Side-chain preferences of a minibinder against a Nostocales PEP-CTERM protein

The target is a PEP-CTERM protein-sorting domain-containing protein from Nostocales.

Target sequence: MMLHSLRMWIVPLVLTSVSLCSNVSRATAKTIYPFIGNYRTTVNITPISGNVSQVFEVGLSDDAPYDLGLYKGLTYSVIDNKGNLTFNNNPEVFGVQGFPLGYIVFGDGDNKLFGTSDASASVNFDNLTAKGSGIVNITGGKGIFKNGISTLLFSEEDIVNLGSTTTLNGLALVSGSIEVPQEVPEPTTIMGAVVAFGGLAVGSFAKRKRTARKQH

Starting minibinder sequence: MSIYTPKEARLLMMMMFAGADMDHLRRKIARLEADGDADPARLERARANLAEAEQIFDENAEEFDRLRRA

Co-folded model of the target and the binder:
């Protein structure tokens, strides 16, 4: 933590600052980015306690738009005797303390999406396949996705590889749209009207300008 | 055999995220180098991102190995 890259610390601070600015925006304009991507997936499952596992997934896509051809995600799972998987990004839900919260990141460059996933899956032990579905909650981004929000849908089908470690390989479809609020342009006309109105109210309003404190 | 402490789990997570970046960026760089019209700024950023991911991986792997063998 103390000697982590300064670039890693700067990224969270920048996102926080942008979010605060966006919260004061009054404009209703937003940009809608349609999204569909097919990802080849690799999943690594690491047991950590009882039937709880840490699950790390990488997806690689040749067709995802906006330079979002990579995603990486971490989450936690429990599995029952029938092969049903329940997932949560917070390992404390499964009674595991001190482990890092899960999250998902799309992109490797200028454009990124940040979020969490909420999913369920099942394993068919007769043919060693798995099927999963759920959502990706996008809570922020980078590049064209600054302050982006979305609920993306996903579905995934995998082959289970049993061995000294459990891995899965398969295909995921991620789809939906990302909404990005537009920053409000400074209303030069509104500011101009305020100044012009104040000027028409006679130059003796200099005290009112001082006592009005920065107008809302 | 598979029980990790919380600190070990965080190190492993950092290694896996950085490793995925490294693999993807190496392929991206190879494609950009093969494209004679590639934007040099994109290639430079990809190389810098790869070097950062390699450093993160190496630092966390060294500490993980130390903890597992101590």
């Amino acid at each position: 933590m103390m000697l982590h890259s300064l670039r890693m610390w700067i990224v969270p601070l920048v996102l926080t600052s942008v979010s605060l600015c966006s919260n004061v925006s009054r404009a209703t304009a937003k940009t809608i980015y349609p999204f569909i991507g097919n990802y080849r997936t690799t999943v690594n499952i690491t047991p950590i306690s009882g039937n709880v596992s840490q699950v790390f997934e990488v997806g690689l896509s040749d067709d995802a738009p906006y330079d979002l051809g990579l995603y990486k995600g971490l989450t936690y799972s429990v599995i029952d005797n029938k092969g049903n998987l329940t997932f949560n990004n917070n390992p404390e839900v499964f009674g595991v303390q001190g482990f890092p919260l899960g999250y998902i990141v799309f992109g490797d460059g200028d454009n990124k999406l940040f979020g969490t996933s909420d999913a369920s899956a099942s394993v068919n032990f007769d043919n060693l396949t798995a099927k999963g579905s759920g959502i990706v909650n996008i809570t922020g981004g980078k590049g064209i996705f600054k302050n982006g929000i979305s609920t993306l849908l996903f579905s995934e089908e995998d082959i289970v590889n049993l061995g000294s470690t459990t891995t899965l390989n398969g295909l995921a479809l991620v789809s939906g749209s990302i909404e990005v609020p537009q920053e409000v342009p400074e209303p030069t006309t509104i500011m101009g009207a305020v100044v012009a109105f104040g000027g028409l109210a006679v130059g003796s309003f200099a005290k009112r300008k001082r006592t009005a404190r920065k107008q809302h | 055999m598979s029980i990790y402490t919380p600190k070990e789990a965080r190190l492993l997570m950092m290694m896996m995220f950085a490793g995925a970046d490294m693999d993807h960026l190496r392929r991206k760089i190879a494609r950009l180098e093969a494209d004679g019209d590639a934007d040099p700024a994109r290639l430079e950023r990809a190389r810098a991102n790869l070097a950062e991911a390699e450093q993160i991986f190496d630092e966390n792997a060294e500490e993980f190995d130390r903890l597992r063998r101590a």

All structures and outcomes described here are computed predictions, and none is an experimental measurement.

The first candidate carries Met13Val, in helix 1 of the binder, and scores far above the starting design. Methionine lies against Leu74, Pro100 and Tyr103 of the target; valine keeps Leu74 and Pro100. A compact, branched side chain may fit this hydrophobic patch more readily than a long, flexible one. This candidate becomes the baseline.

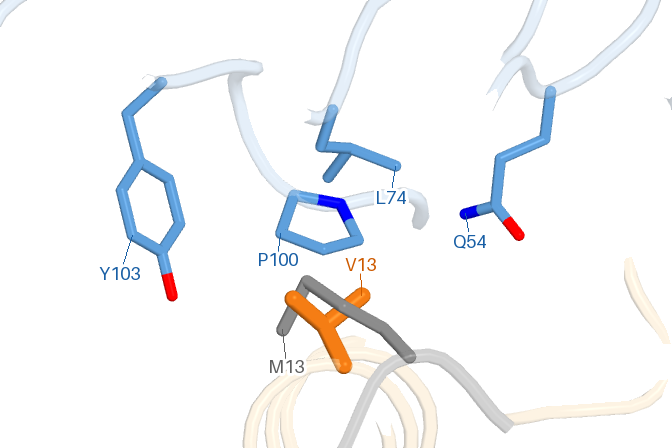
Met13Val, with the old side chain in gray, the new one in orange, and target residues Gln54, Leu74, Pro100 and Tyr103 in blue. Throughout, dashed lines are the polar contacts of just the one model drawn; some don't hold up in repeat predictions, and the text doesn't count them.

With Ala20Tyr, further along helix 1, computed binding goes down sharply. Alanine rests against the target's Lys72, whereas the tyrosine variant cannot be placed reliably on the target. The helix probably passes too close here to admit an aromatic ring, and the baseline keeps alanine.

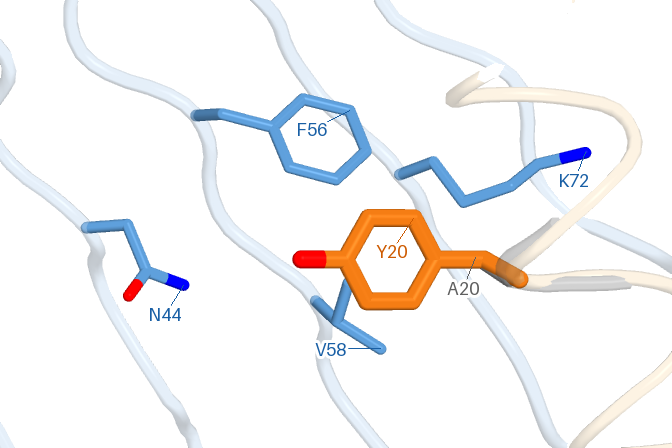
Ala20Tyr superimposed on the baseline pose, with target residues Asn44, Phe56, Val58 and Lys72.

Arg10Gln, near the start of helix 1, improves predicted binding. Arginine only grazes the target's Pro100, while glutamine settles against it, and the binder's Asp21 gains contact with the target's Asp108. A shorter, neutral side chain may sit more comfortably beside the nonpolar proline ring. Gln10 joins Val13 in the baseline.

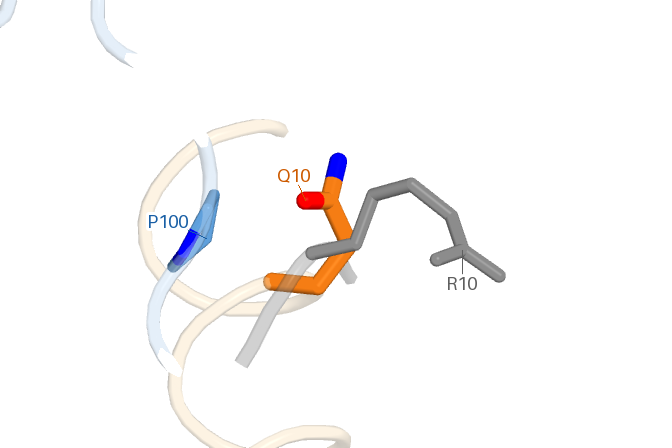
Arg10Gln beside target residue Pro100.

The next candidate combines Tyr4Phe, in the N-terminal loop, with Phe17Val, in helix 1, and underperforms badly in silico. Tyr4 has no consistent partner in the baseline, but Phe17 fills a site formed by the target's Phe56, Lys72, Gly73, Leu74, Tyr103 and Val105. The variant has no well-defined binding mode. Loss of that ring is the likelier cause, although the pair does not separate the two mutations. Neither is kept.

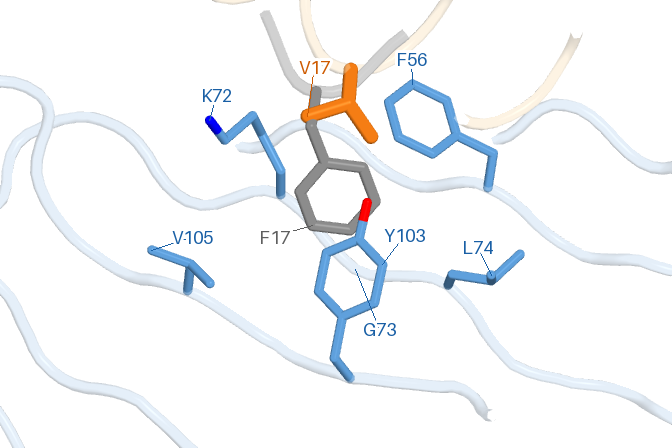
Phe17Val among target residues Phe56, Lys72, Gly73, Leu74, Tyr103 and Val105.

Phe17Leu, tested alone, scores far below the baseline and is discarded. Leucine is also hydrophobic, yet the ring's broad contact with the target's strands gives way to an uncertain placement of the binder. Hydrophobicity alone therefore seems insufficient at this position.

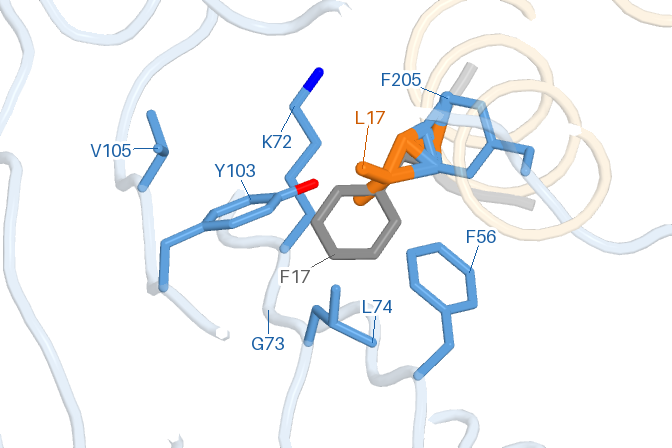
Phe17Leu with target residues Phe56, Lys72, Gly73, Leu74, Tyr103 and Val105.

Glu59His, in helix 2, leaves predicted binding essentially unchanged. Neither side chain engages the target consistently, which would explain why removing the negative charge matters so little. The baseline retains glutamate.

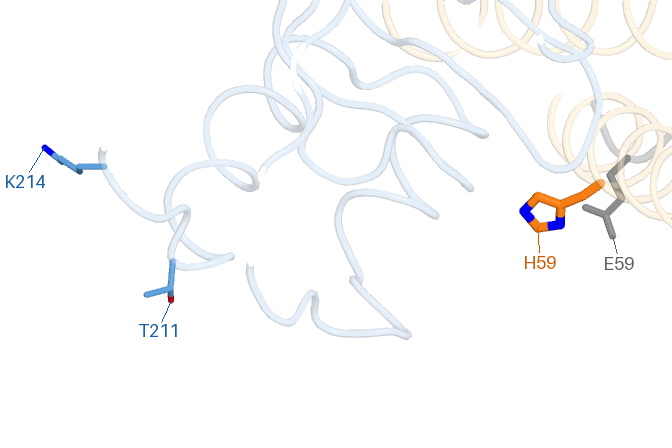
Glu59His with target residues Thr211 and Lys214.

When His24Glu is introduced into helix 1, the modelled interface deteriorates severely. Histidine lies against the target's Leu60 and Leu70 and forms a hydrogen bond with Asp108; with glutamate, no dependable complex emerges. The mutation would put a negative charge beside Asp108, plausibly turning an attraction into a repulsion. His24 stays.

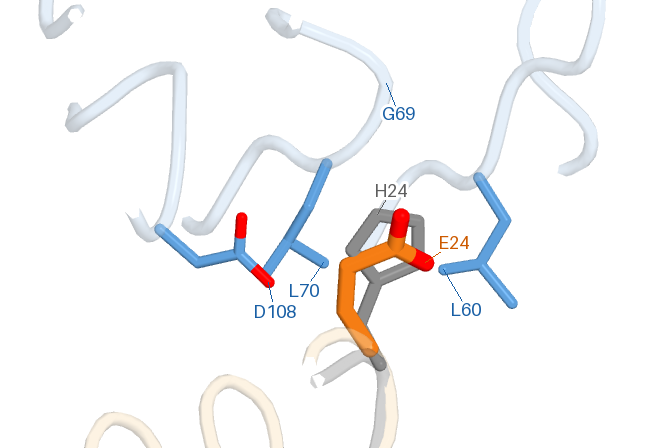
His24Glu overlaid on the baseline pose, with target residues Leu60, Gly69, Leu70 and Asp108.

Asp21Asn, one helical turn earlier, greatly reduces predicted binding and is not retained. Aspartate touches the target's Lys72 and Asp108 and forms a salt bridge with the lysine, while the asparagine variant has no settled position on the target. Since the two side chains are nearly the same size, the lost charge is the most likely explanation.

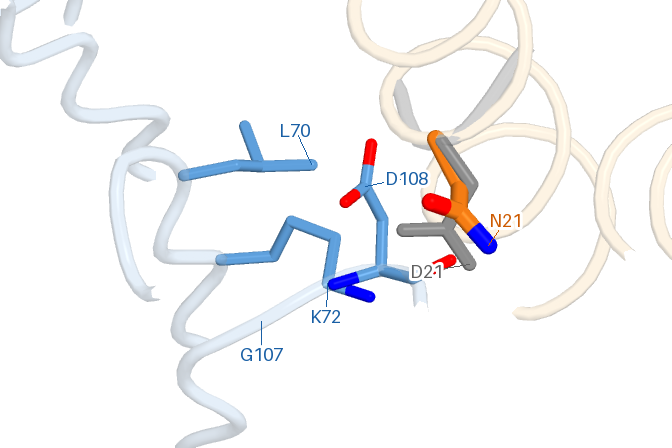
Asp21Asn superimposed on the baseline pose, with target residues Leu70, Lys72, Gly107 and Asp108.

With Phe17Trp, computed binding falls steeply. Phenylalanine's fit among the target's Phe56, Leu74, Tyr103 and their neighbours is replaced by no reliable arrangement. Tryptophan preserves aromatic character, but its fused rings may be too large or differently shaped for the site. Phenylalanine remains in the baseline.

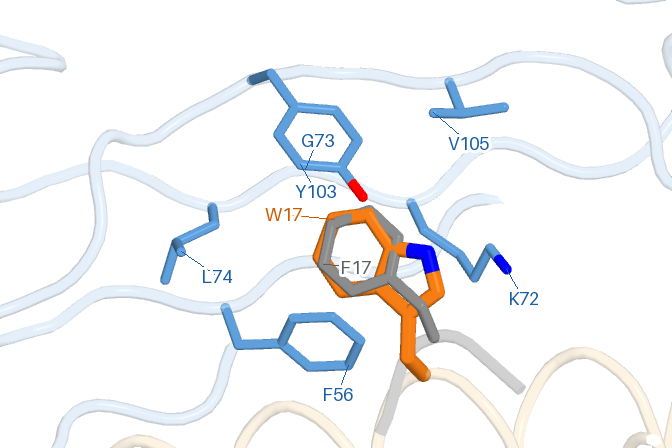
Phe17Trp among target residues Phe56, Lys72, Gly73, Leu74, Tyr103 and Val105.

A candidate pairing Leu25Ile in helix 1 with Ala48Glu in helix 2 outperforms the baseline in silico. Isoleucine contacts the target's Asp108, as leucine does, and position 48 has no lasting target contact before or after. The binder's Asp21 now lies close to the like charge of Asp108, which would ordinarily be unfavorable. The contacts thus do not explain the gain, and neither mutation can be credited alone. Both are carried forward.

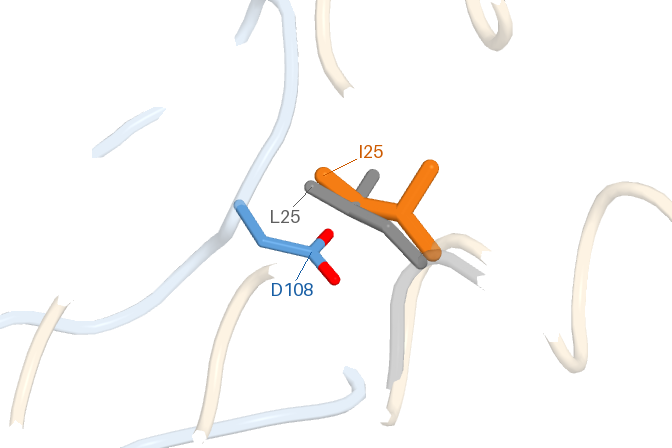
Leu25Ile beside target residue Asp108.

Gln10Glu and His24Asn, both in helix 1, together score far below the new baseline. Glutamate rests on the target's Pro100, which glutamine now only brushes. Asparagine preserves histidine's hydrogen bond to Asp108 and its contact with Leu70, but no longer reaches the target's Leu60 or Gly69. Elsewhere, the binder's Pro6 and Ala9 meet the target's Phe99, while Val13, Phe17 and Asn49 lose the target's Pro100, Val105 and Gly109, respectively. Histidine's ring may matter beyond its hydrogen bond, though the new charge at position 10 could also contribute. Both mutations are dropped.

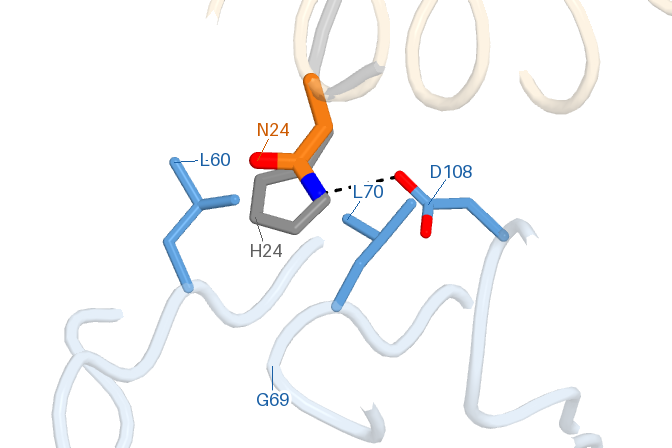
His24Asn with target residues Leu60, Gly69, Leu70 and Asp108.

Asp21Ala sends computed binding sharply down and is set aside. A methyl group cannot reproduce aspartate's salt bridge with the target's Lys72, and the binder's placement becomes uncertain. Any relief of repulsion from the target's Asp108 appears too small to compensate.

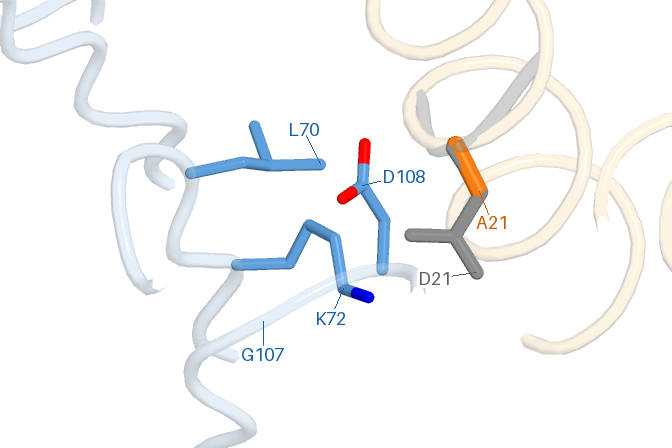
Asp21Ala overlaid on the baseline pose, with target residues Leu70, Lys72, Gly107 and Asp108.

Combining Phe17Ala with Arg45Lys, in helix 2, reduces predicted binding. Of phenylalanine's target partners, alanine keeps only Phe56, and lysine scarcely reaches the target's Asp110, with which arginine forms a salt bridge. The binder shifts, bringing its Tyr4 onto the target's Thr46 and its Pro6 and Ala9 onto Phe99, while its Ser2, Val13 and Asp21 give up contacts. Either mutation could be responsible, and neither is kept. The contacts do not explain why this loss is milder than those of the other Phe17 variants.

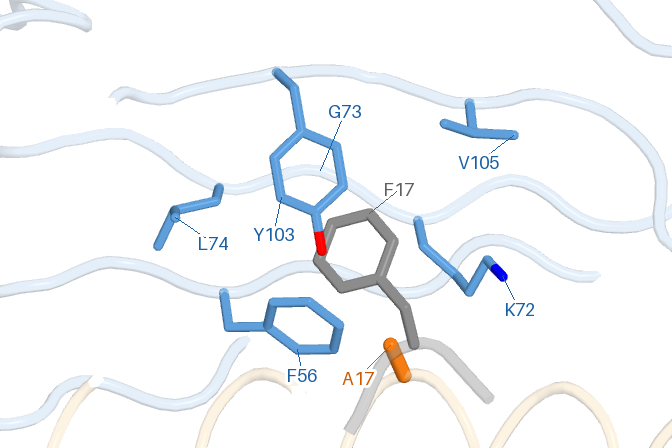
Phe17Ala among target residues Phe56, Lys72, Gly73, Leu74, Tyr103 and Val105.

Met16Tyr, in helix 1, underperforms in silico. Methionine lies on the target's Phe56; tyrosine keeps that contact, adds Val58 and forms a hydrogen bond to Asn44. However, the binder moves, and its Phe17 loses the target's Phe56 while its Val13 loses Pro100. The bulkier ring seems to gain its contacts at its neighbours' expense, and Met16 stays.

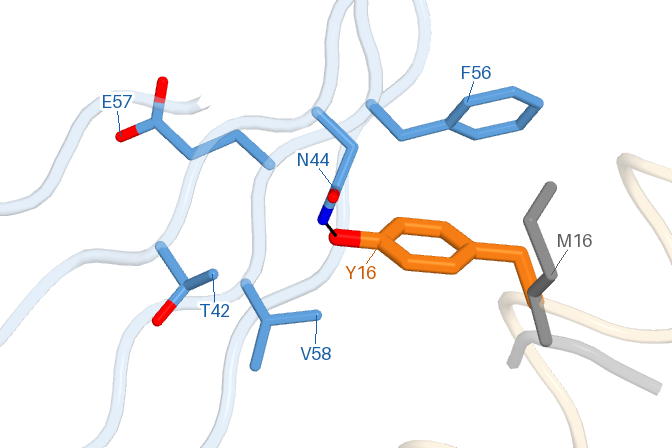
Met16Tyr with target residues Thr42, Asn44, Phe56, Glu57 and Val58.

Met1Gln, at the binder's N-terminus, scores about level with the baseline. Methionine makes only glancing contact with the target's Ile48, and glutamine similarly skims Ile48, Ser49 and Val96. This position appears to contribute little, and the mutation is not adopted.

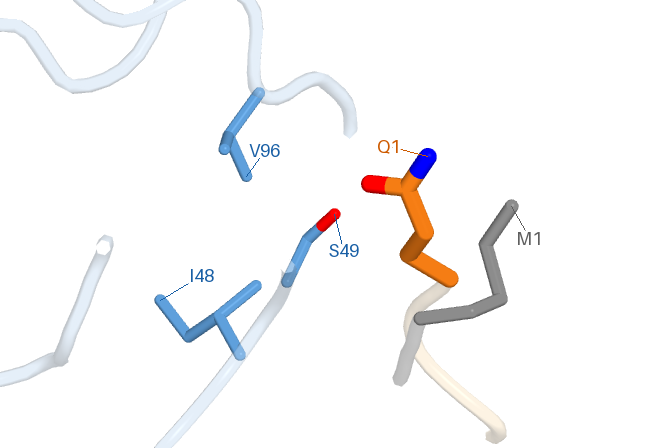
Met1Gln with target residues Ile48, Ser49 and Val96.

With Ala18Val in helix 1 and Asn49Arg in helix 2, the modelled interface deteriorates greatly. Ala18 has no regular target partner and Asn49 lies against the target's Gly109, but the variant cannot be positioned with any certainty. Arginine might be too bulky for that loop despite the acidic residues nearby, or valine might disturb the binder's own helices. Neither enters the baseline.

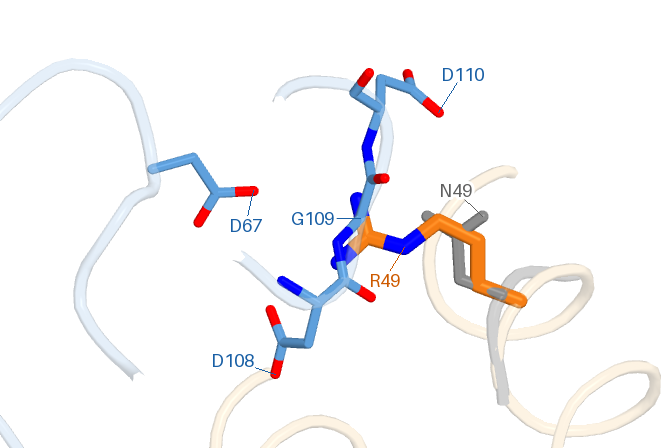
Asn49Arg superimposed on the baseline pose, with target residues Asp67, Asp108, Gly109 and Asp110.

Asp21Tyr together with Ile25Leu strongly reduces predicted binding, and both are discarded. In the baseline, both positions touch the target's Asp108 and Asp21 pairs with Lys72; the variant yields no trustworthy complex. Because earlier baselines accommodate Leu25, suspicion falls mainly on tyrosine, which removes the charge and adds bulk.

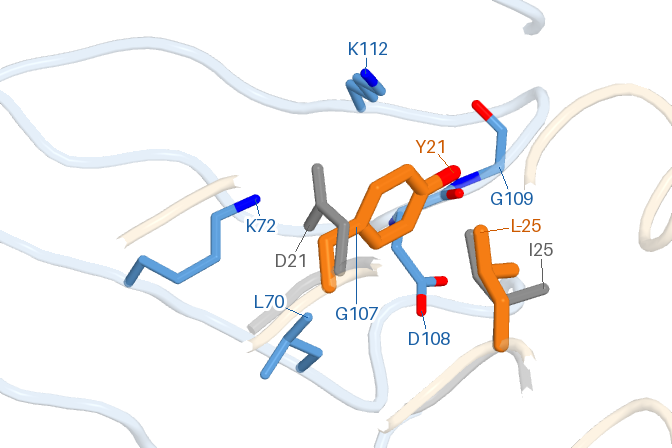
Asp21Tyr and Ile25Leu overlaid on the baseline pose, with target residues Leu70, Lys72, Gly107, Asp108, Gly109 and Lys112.

Ile25His scores far below the baseline and is not kept. Isoleucine sits against the target's Asp108, and although histidine could in principle hydrogen-bond there, the variant finds no clear binding mode. With both leucine and isoleucine accommodated, the position seems to prefer an aliphatic side chain, perhaps partly for packing within the binder.

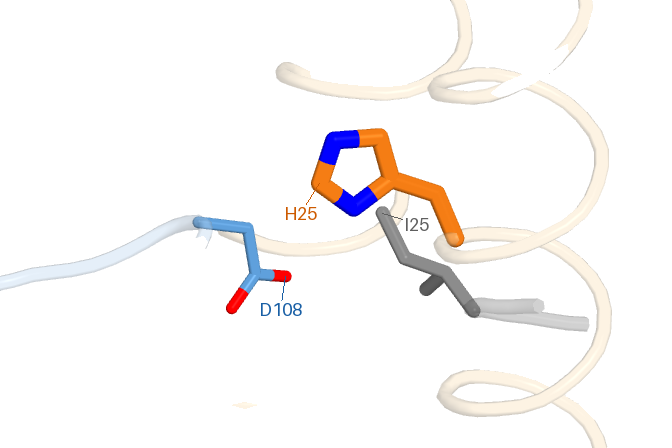
Ile25His beside target residue Asp108.

The best design overall carries Arg10Gln, Met13Val, Leu25Ile and Ala48Glu. It scores far above the starting design, and its interface is predicted with confidence.

Final sequence: MSIYTPKEAQLLVMMMFAGADMDHIRRKIARLEADGDADPARLERARENLAEAEQIFDENAEEFDRLRRA

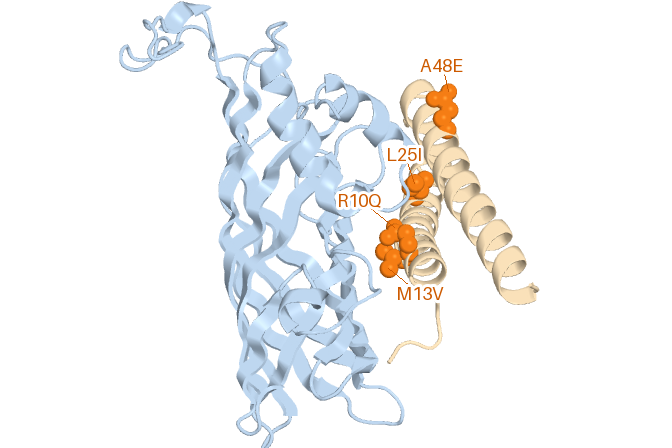
The whole final complex, with the target in pale blue, the binder in pale orange and the side chains that differ from the start as orange spheres.

The predictions favor a binder whose first helix presents nonpolar side chains to the target's hydrophobic strands, followed by polar and charged ones toward Lys72 and the acidic loops. The binder's Phe17 is central, outperforming both leucine and tryptophan. Around it, the preferred residues are a compact valine at 13, methionine over tyrosine at 16, a small alanine at 20 and glutamine over arginine at 10.

At the polar end, the models favor Asp21 for its salt bridge with the target's Lys72, His24 for both packing and hydrogen bonding to Asp108, and an aliphatic residue at 25. The binder's Lys28 pairs with the target's Asp67 and Asp108, and its Arg45 with Asp110, although neither is tested alone. To preserve predicted binding, a design should avoid replacing Phe17, adding bulky rings at 16 or 20, neutralizing position 21 or making position 24 acidic.